User: The target is haloalkane dehalogenase: MVHLVNDHVLINDTRIAHGIHGAGSPVVLIHGTPSSSYIWRNILPALVAAGHKVHVYDLLGYGLSERPWDPEIDTSVTGQVPILDRLLDHWGLDDAHIVAHDIGGAVAQRFSIFSQRRVRSLSLIDVVSFDSWPSKRTHQQMQAGLDALIKASDADHRAHFRDWLLSTVQHKERFSETSLETFLEFISNPIGQGSLFHHQVRHYDPRHTGELTPRLAELGNIPVQLIWGADDAWQVVAWAQKLHEAIPDSELHVLEECGHFAMEDQPEKISGLLVEFLKRKG
The starting design is a 93-residue minibinder: MERREEFRRELNELYKEFQREQLKRNFEDEEEAVEFFSEFDEKLEEIYEKYKDLPEAPFAVYFFIGVMASLGDIDYLKERARLYLEEYRRRER

Predicted structure:
């Protein structure tokens, strides 16, 4: 398996796994939860072939990036924004095109509002927004306490999250045969189960996106496209429509036979939309 | 409270030392890598033994060993990480 993040850098005294692929106009890919940069594996080659220098990384508390125990280290959406800012500095980039998925889209929305001059364009793929997250089920788990989930048996944990991951896609057989176990391993072993709840779920706070609501219109000052799976059960299409209405001059593309992990279901269509959009916006 | 803060400080200091030393090295063979990670595993075990009465201690050590196991791709460290997670699981039963 090819790892897209093949290098490490210290950012604010934390270890961030990242990779740089190709040459040309800079693009940054930002994954969501419960995933990693691995989700971009079927998208990145098309961007490189189209003449882009693609920067990809694992968020703090995800994938191959540091998984700090210390609760003083902020792995929430808000804590990720300064890391992106400094990664751009590390990469020598004044600005870049940003492509983001899920909670990576929350990071990108915040970054694009607070540091807009660093953003050439914004592509948001099945993102969290407004108060669209976490799900009612996840919210109930958070209220009951996450410690019990951290302590669940390996078998129970894997069985539950296998079903959860399968709910992200329409092409379930293909997903099961190719990548499901890889996504499951990120959240199940040896550090993954503890990390999922300690670094990811514990920080699912819709205020990171909800407080942006009165400022979303400011994103109309940069090119924005929204790409959404028609069958997304985690972030239903109505949220895409609401976000499209809130961002002046944004484009909305809704893909058939495509769930929340849209890059797993429709990698070719998403790649095509990204290449066309980035070509138009330079 | 004071012991809890001492534990956090000692663990964070060891972790920072580990990061600095690991980043400076390219291991040319598997034996060299095992020796490096084993040295830090021993230091980590010393910290654990000193603070193991703290309820959070196995969970904190679990993360440290898990990082080492992943970076070194060392099976014995992966098993030790699992054992610390199991110890953490037992403390609330």
């Amino acid at each position: 398996m090819v790892h897209l993040v093949n290098d490490h850098v210290l950012i604010n005294d934390t270890r961030i796994a990242h990779g740089i692929h190709g040459a040309g106009s800079p693009v940054v890919l930002i994954h969501g939860t419960p995933s990693s940069s691995y989700i971009w594996r079927n998208i990145l080659p098309a961007l490189v072939a189209a003449g882009h220098k693609v920067h990809v990384y694992d968020l703090l508390g995800y994938g191959l990036s540091e998984r700090p125990w210390d609760p003083e280290i902020d792995t929430s959406v808000t804590g990720q924004v300064p890391i992106l800012d400094r990664l751009l500095d590390h990469w020598g980039l004044d600005d870049a095109h940003i492509v983001a998925h899920d909670i990576g889209g929350a990071v990108a929305q915040r970054f694009s509002i607070f540091s807009q001059r660093r953003v050439r364009s914004l592509s948001l793929i099945d993102v969290v927004s407004f108060d669209s997250w976490p799900s009612k089920r996840t919210h109930q788990q958070m209220q009951a306490g996450l410690d019990a989930l951290i302590k669940a048996s390996d078998a129970d944990h894997r069985a539950h999250f296998r079903d959860w991951l399968l709910s992200t896609v329409q092409h379930k057989e293909r997903f099961s045969e190719t990548s499901l176990e890889t996504f499951l391993e990120f959240i199940s072993n040896p550090i993954g189960q503890g990390s999922l709840f300690h670094h990811q779920v514990r920080h699912y706070d819709p205020r990171h996106t909800g407080e942006l609501t009165p400022r979303l219109a400011e994103l109309g000052n940069i090119p924005v496209q929204l790409i959404w799976g028609a069958d997304d059960a985690w972030q239903v299409v109505a949220w895409a429509q609401k976000l499209h209405e809130a961002i002046p001059d944004s484009e909305l593309h809704v893909l058939e036979e495509c769930g929340h992990f849209a890059m797993e279901d429709q990698p070719e269509k998403i790649s095509g939309l990204l290449v066309e959009f980035l070509k138009r916006k330079g | 409270m004071e012991r809890r803060e001492e534990f956090r400080r000692e663990l964070n200091e060891l972790y920072k030392e580990f990061q600095r030393e690991q980043l400076k090295r390219n291991f040319e063979d598997e034996e060299e890598a095992v020796e490096f990670f084993s040295e830090f595993d021993e230091k980590l075990e010393e910290i654990y033994e000193k603070y193991k009465d703290l309820p959070e201690a196995p969970f904190a050590v679990y993360f440290f060993i898990g990082v080492m196991a992943s970076l070194g791709d060392i099976d014995y460290l992966k098993e030790r990480a699992r054992l610390y997670l199991e110890e953490y699981r037992r403390r609330e039963r």
How does it sit on the target?

Reply: All structures and binding changes here are computed predictions, unconfirmed by measurement. The binder's first helix lies along target Leu10, Arg15, Glu66, Trp69 and Asp70, with binder Arg8 forming a salt bridge to Asp70. From its third helix, Phe59, Tyr62 and Phe63 meet the target helix spanning Pro190 to His199. From its fourth, Tyr88 and Arg89 reach the region around target Lys151.

User: Binder Glu92, in the terminal loop, only grazes target Lys151. How would Glu92Ile change engagement?

Reply: It strengthens predicted engagement. Ile92 rests against target Asp147, Ile150 and Lys151, probably because a branched hydrocarbon suits their nonpolar portions. The edit joins the parent sequence, the best design so far, on which each round builds.

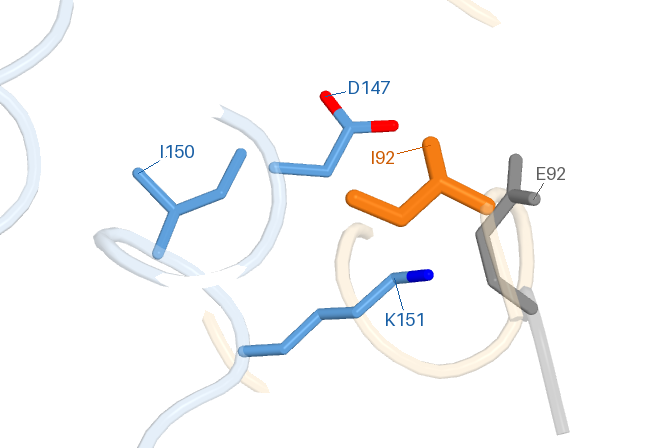
Glu92Ile is shown with the old side chain gray, the new one orange, and target Asp147, Ile150 and Lys151 blue. Here and below, any dashes link polar atoms that lie close in one sampled model; the description keeps to bonds found in a majority of the models.

User: Binder Phe59 now lies against target Phe197 and His198. Is Phe59Tyr likely to make the binder stickier?

Reply: No, it is predicted to be far less sticky, so the edit is dropped. Tyr59 only brushes target His198, and binder Tyr88 leaves target Ile150. The added hydroxyl may be hard to accommodate in this parent's packing.

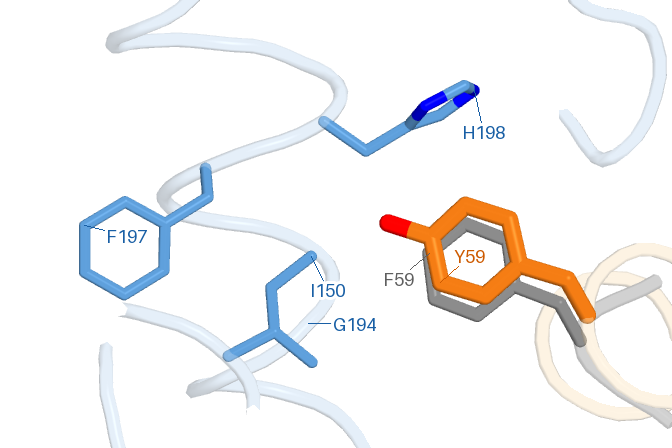
Phe59Tyr is shown with target Ile150, Gly194, Phe197 and His198.

User: Binder Leu11 touches target Trp69, binder Phe59 and Phe63 cover the helix around target His198, and binder Gly66 grazes target Ile191. Do Leu11Trp, Phe59Ser, Phe63Ser and Gly66Tyr strengthen the hold?

Reply: No, modelled binding gets much weaker, and the parent sequence stays. The variant cannot be placed reliably, so its contacts are unknown. Removing aromatic rings while adding bulk elsewhere plausibly spoils the fit.

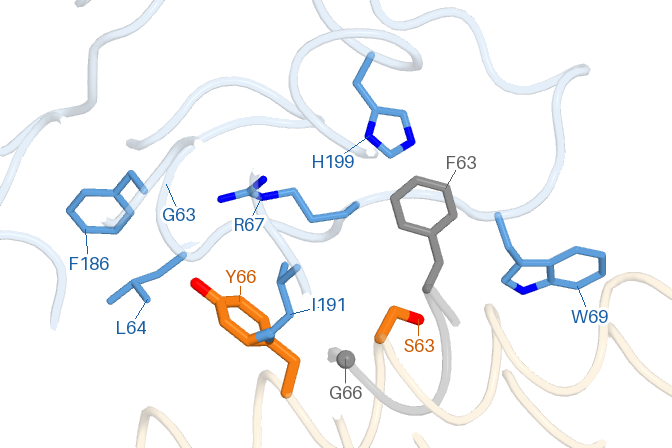
Phe63Ser and Gly66Tyr are shown with target residues including Arg67, Trp69 and Ile191.

User: Binder Tyr62 hydrogen-bonds to the target backbone at Pro190, Ile191 and Gly194, while binder Arg89, Ile92 and Arg93 gather around target Lys151. Do Tyr62Leu, Arg89Leu, Ile92Phe and Arg93Lys bring stronger binding than the parent sequence?

Reply: No, predicted binding weakens greatly, and none is kept. Leu62 touches only target Pro190, Leu89 and Phe92 stay against target Lys151, and Lys93 skims it. Leucine side chains cannot supply the lost hydrogen bonds, which may matter, but no edit is isolated.

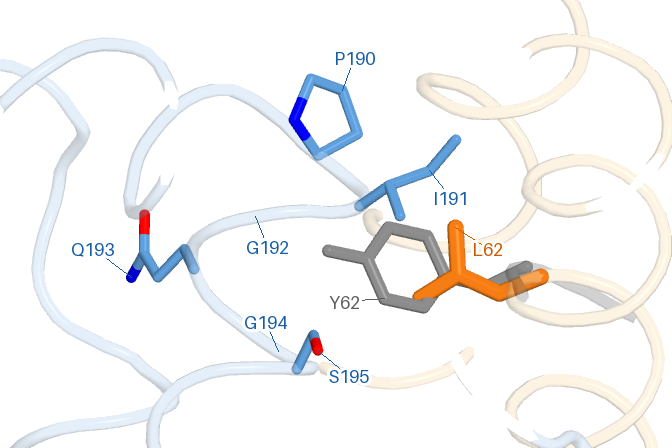
Tyr62Leu is shown with target Pro190 through Ser195.

User: Binder Lys16, in the first helix, has marginal contact with target Asp13. Is the Lys16Arg variant worse at binding?

Reply: No, it is predicted to be about equivalent, and Lys16 stays. Arg16 finds no steady partner, although binder Leu23 regains target Arg15. Exchanging positive side chains at the rim probably changes little.

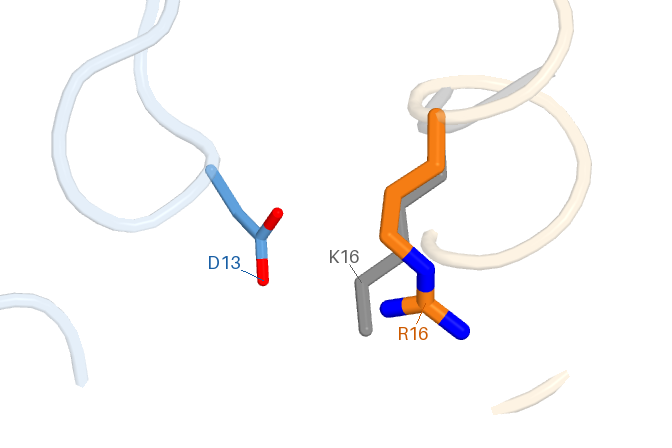
Lys16Arg is shown with target Asp13.

User: Binder Arg20 forms a salt bridge with target Asp13. Binder Gly66, Ala81 and Tyr88 respectively skim target Ile191, skim Pro190 and lean on Ile150. How would Arg20Tyr, Gly66His, Ala81Leu and Tyr88Trp change engagement?

Reply: They sharply weaken computed engagement and are discarded. No dependable arrangement emerges. Losing the charge pair or crowding the small residues' sites could be responsible.

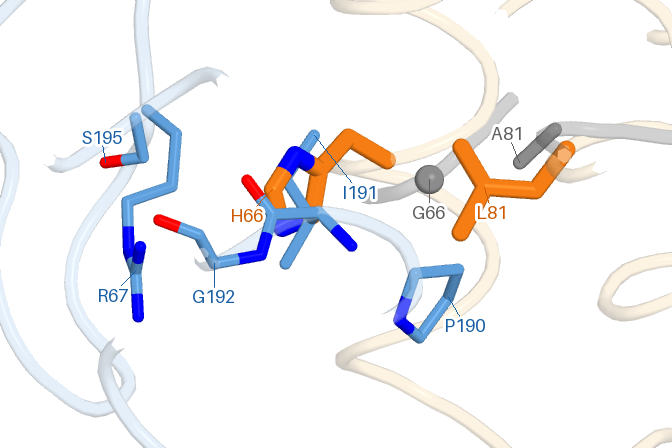
Gly66His and Ala81Leu are laid onto the earlier design's pose, near target Arg67, Pro190 and Ile191.

User: Binder Arg8 lies against target Trp69, Asp70 and Glu72, pairing its charge with Asp70. Is Arg8Tyr likely to be stickier?

Reply: No, the prediction is far less sticky, so Arg8 remains. Tyr8 keeps only target Trp69, which binder Ala60 no longer touches. This acidic loop appears to favor a positive charge.

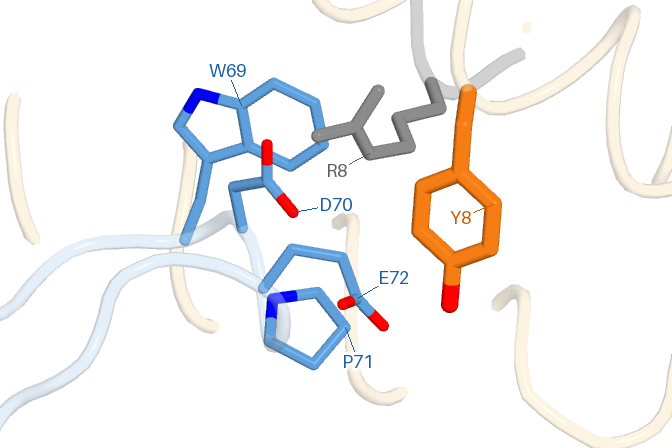
Arg8Tyr is shown with target Trp69, Asp70, Pro71 and Glu72.

User: The next round changes that same arginine and binder Leu85, which grazes target Pro190. Do Arg8Gln and Leu85Ile strengthen the hold?

Reply: No, expected binding gets much weaker, and both are dropped. Gln8 retains only target Trp69, while Ile85 brushes target Asn189. The missing salt bridge again offers an explanation, though Leu85Ile may contribute.

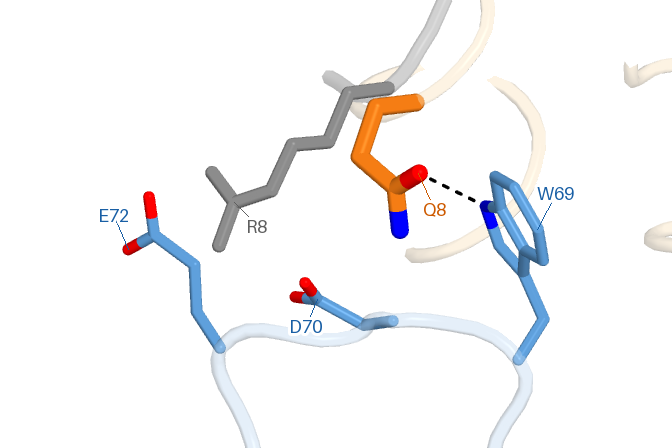
Arg8Gln is shown with target Trp69, Asp70 and Glu72.

User: Binder Gln22, in the first helix, now scarcely reaches target Arg15. Does Gln22Phe bring stronger binding than the parent sequence?

Reply: Yes, stronger binding is predicted, and the edit carries forward. Phe22 settles against target His8 and Arg15, and binder Val67 gains target Arg67. The flat histidine and arginine groups on these strands probably make good partners for an aromatic ring.

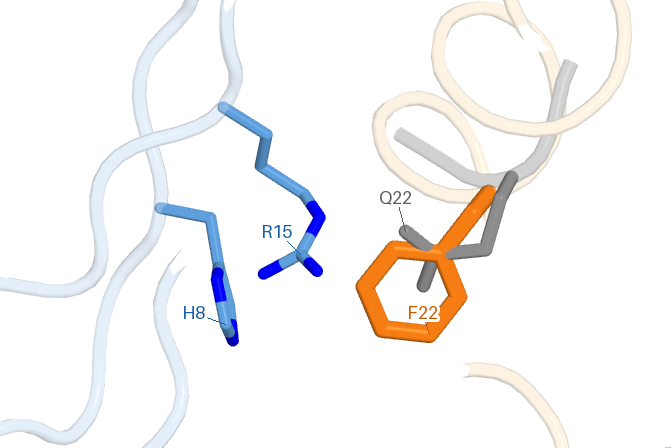
Gln22Phe is shown with target His8 and Arg15.

User: Binder Leu23 touches target His8 and Leu10, and binder Phe59 touches target Ile150, Phe197 and His198. Binder Ser70 skims target Ile191, as binder Leu85 does target Ile150 and Pro190. Is a variant with Leu23Val, Phe59Tyr, Ser70Gln and Leu85Trp worse at binding?

Reply: No, it is predicted to be better, and all four are kept. Val23 adds target Val9 and Arg15. Gln70 hydrogen-bonds to the backbone of target Gly63 and touches Leu64, while Trp85 covers target Ile150, Gln193 and Gly194. Tyr59 only grazes target Trp69 and Pro71. Since Phe59Tyr hurt alone, the other edits may offset its cost or change its surroundings.

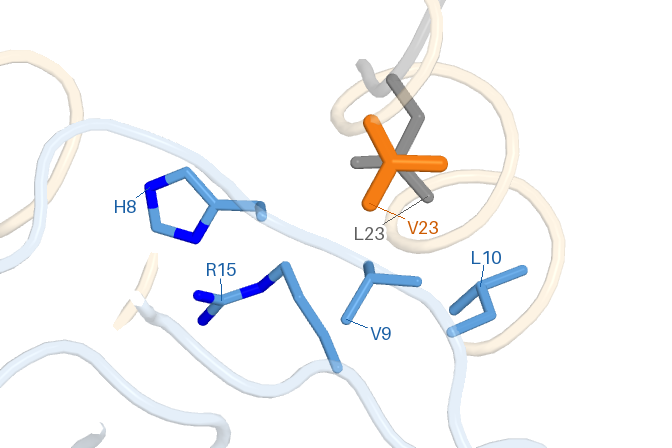
Leu23Val is shown with target His8, Val9, Leu10 and Arg15.

User: Binder Gln19 hydrogen-bonds to target Arg15 and touches Glu66, and binder Ile92 meets target Ile150 and Lys151. How would Gln19Leu and Ile92Phe change engagement?

Reply: They greatly weaken modelled engagement, so neither stays. Leu19 contacts target Leu10 and Arg15 without the hydrogen bond, and Phe92 rests on target Asp147 and Ile150. An amide probably suits the charged neighbors of position 19 better, but either edit could be costly.

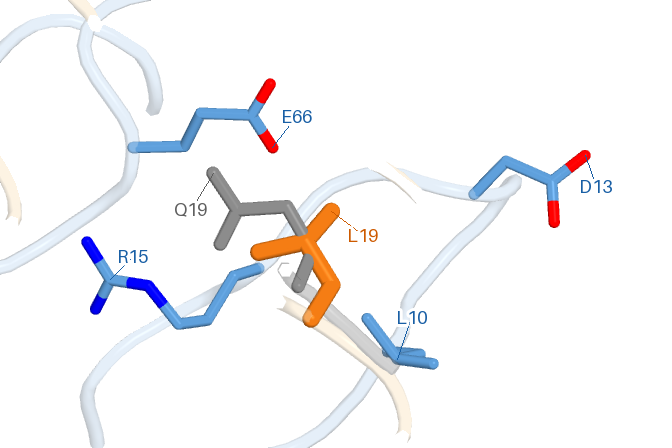
Gln19Leu is shown with target Leu10, Asp13, Arg15 and Glu66.

User: Binder Phe22 covers target His8 and Arg15, and binder Arg89 hydrogen-bonds to the backbone of target Lys151 and Ala152. Are Phe22Leu and Arg89Asp likely to make the binder stickier?

Reply: No, it is expected to be less sticky, and the parent sequence stands. Leu22 keeps only target Arg15, and Asp89 has no lasting contact. Aspartate cannot donate hydrogen bonds to backbone carbonyls as arginine does, which may compound the loss of the ring.

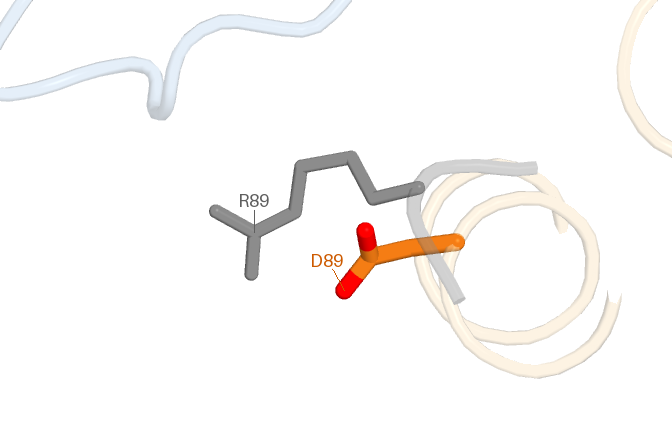
Arg89Asp is shown with the old binder laid onto the new pose and no target residue close enough to draw.

User: Binder Arg8 touches target Trp69, binder Phe22 meets target His8 and Arg15, and binder Tyr62 and Phe63 share target Ile191 and Gly194. Do Arg8Gln, Phe22Trp, Tyr62Ala and Phe63Thr strengthen the hold?

Reply: No, predicted binding gets far weaker, and the set is rejected. The binder shifts: Trp22 and Ala62 lack steady partners, Gln8 skims target Trp69, and Thr63 meets target Arg67. Shrinking both central aromatics may undermine its seating.

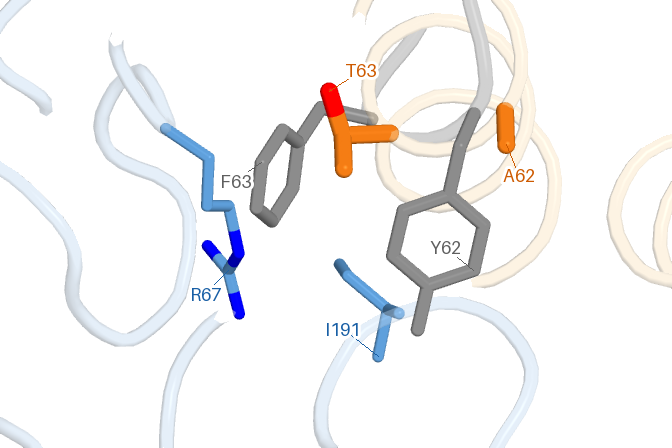
Phe63Thr and Tyr62Ala are shown near target Arg67 and Ile191, with the old binder laid onto the new pose.

User: Binder Leu11 and Tyr15 press on target Trp69, which binder Asn12 and Tyr59 graze. Tyr15 also hydrogen-bonds to the backbone of target Arg67. Do Leu11Asp, Asn12Asp, Tyr15Asp and Tyr59Met bring stronger binding?

Reply: No, computed binding weakens drastically, and none is adopted. There is no trustworthy placement to inspect. The aspartates probably strip nonpolar cover from target Trp69 and repel its acidic neighbors.

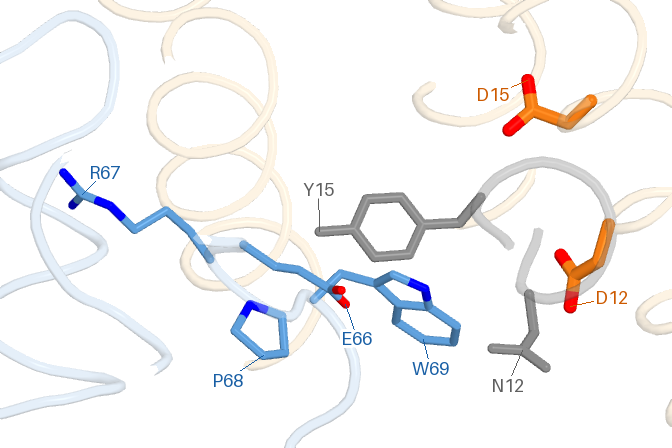
Tyr15Asp and Asn12Asp are laid onto the earlier design's pose, beside target Glu66 through Trp69.

User: Binder Leu11 and Phe63 both touch target Trp69, and Phe63 also reaches target Ile191, Gly194, Ser195, His198 and His199. Is the variant with Leu11Met and Phe63Ile worse at binding?

Reply: No, it is modelled as better, and both enter the parent sequence. Met11 stays on target Trp69, while Ile63 leaves the target helix and sits against Arg67 and Trp69. Binder Phe7 and Asn12 now lie against that tryptophan, Asn12 with a hydrogen bond. A closer fit around it may explain the gain, though neither edit can be credited alone.

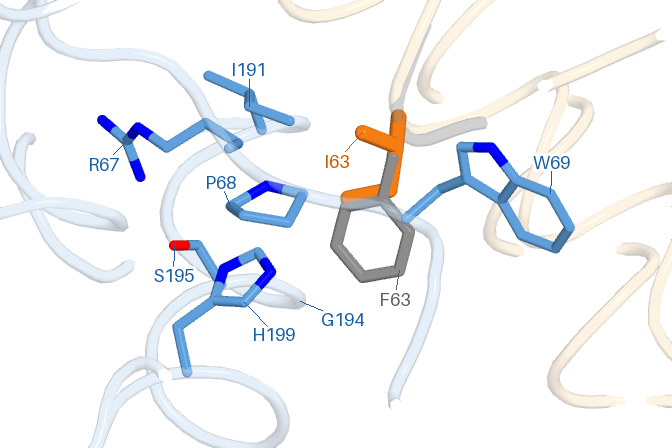
Phe63Ile is shown with target residues including Arg67, Trp69, Ile191 and His199.

User: Binder Tyr62 still hydrogen-bonds to the backbone of target Pro190, Ile191 and Gly194. How would Tyr62Leu alone change engagement?

Reply: It leaves predicted engagement about unchanged, and Tyr62 stays. Leu62 keeps only target Pro190, but binder Tyr59 now hydrogen-bonds to the backbone of target Gly194, and binder Ile63 reaches target Ile191. These neighbors may compensate; both were phenylalanines in the earlier round containing Tyr62Leu.

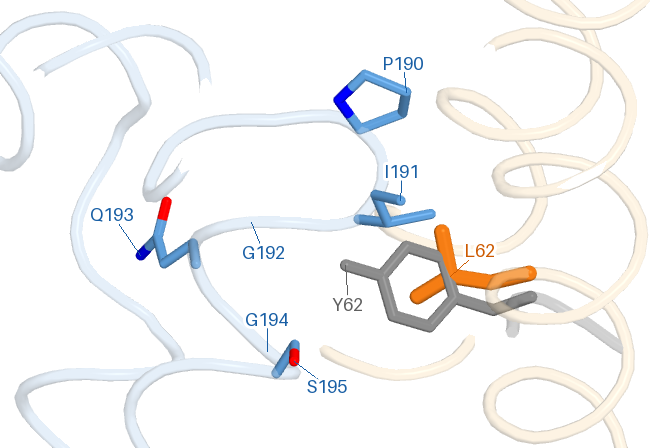
Tyr62Leu is shown beside target Pro190 through Ser195.

User: Binder Tyr15 hydrogen-bonds to the backbone of target Arg67, binder Phe22 and Leu71 touch target Arg15, and binder Arg93 sits near the similarly charged target Lys151. Are Tyr15Phe, Phe22Met, Leu71Met and Arg93Lys likely to make the binder stickier?

Reply: No, it is predicted to be much less sticky, so the parent sequence stays. Phe15 keeps target Glu66 and Trp69 but loses the hydrogen bond. Met71 retains target Arg15, Met22 only brushes it, and the Lys93 backbone hydrogen-bonds to target Lys151. Binder Asn12 also loses its hydrogen bonds to target Trp69 and Asp70, suggesting a loosened first helix.

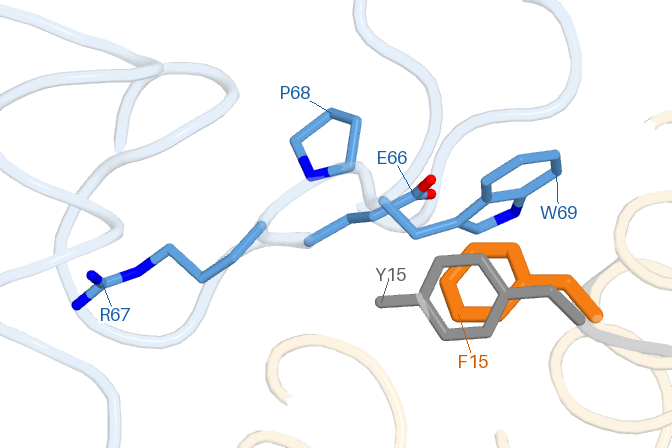
Tyr15Phe is shown with target Glu66, Arg67, Pro68 and Trp69.

User: Which design is best overall?

Reply: The best carries Leu11Met, Gln22Phe, Leu23Val, Phe59Tyr, Phe63Ile, Ser70Gln, Leu85Trp and Glu92Ile: MERREEFRREMNELYKEFQREFVKRNFEDEEEAVEFFSEFDEKLEEIYEKYKDLPEAPYAVYIFIGVMAQLGDIDYLKERARLYWEEYRRRIR
Its predicted binding is far better than the starting design's, and its interface is modelled with confidence.

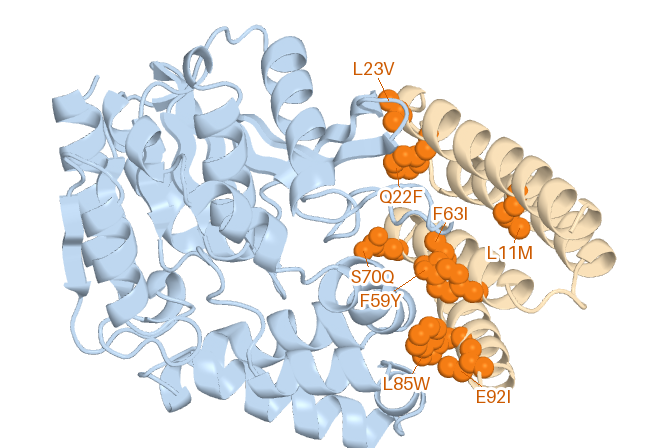
The final complex is shown with the target pale blue, the binder pale orange, and side chains that differ from the start as orange spheres.

User: What does this target want from a binder?

Reply: The predictions favor enclosing target Trp69 with largely nonpolar side chains, here binder Phe7, Met11, Tyr15 and Ile63. Around that core, they favor a positive charge at binder position 8 for target Asp70 and Glu72, and hydrogen-bonding groups at binder positions 12, 15 and 19.

Single edits support an aromatic ring at binder position 22, against target His8 and Arg15, and a branched hydrocarbon at 92, near target Lys151. Support for binder Val23, Gln70, Trp85 and the backbone-binding Arg89 comes only from combined edits. Preferences at binder positions 59 and 62 seem to depend on their neighbors.

The predictions argue against neutralizing binder Arg8 and, less directly, against placing acids beside the target's Trp69 loop, putting bulk at binder Gly66, or replacing several central aromatics with small residues at once.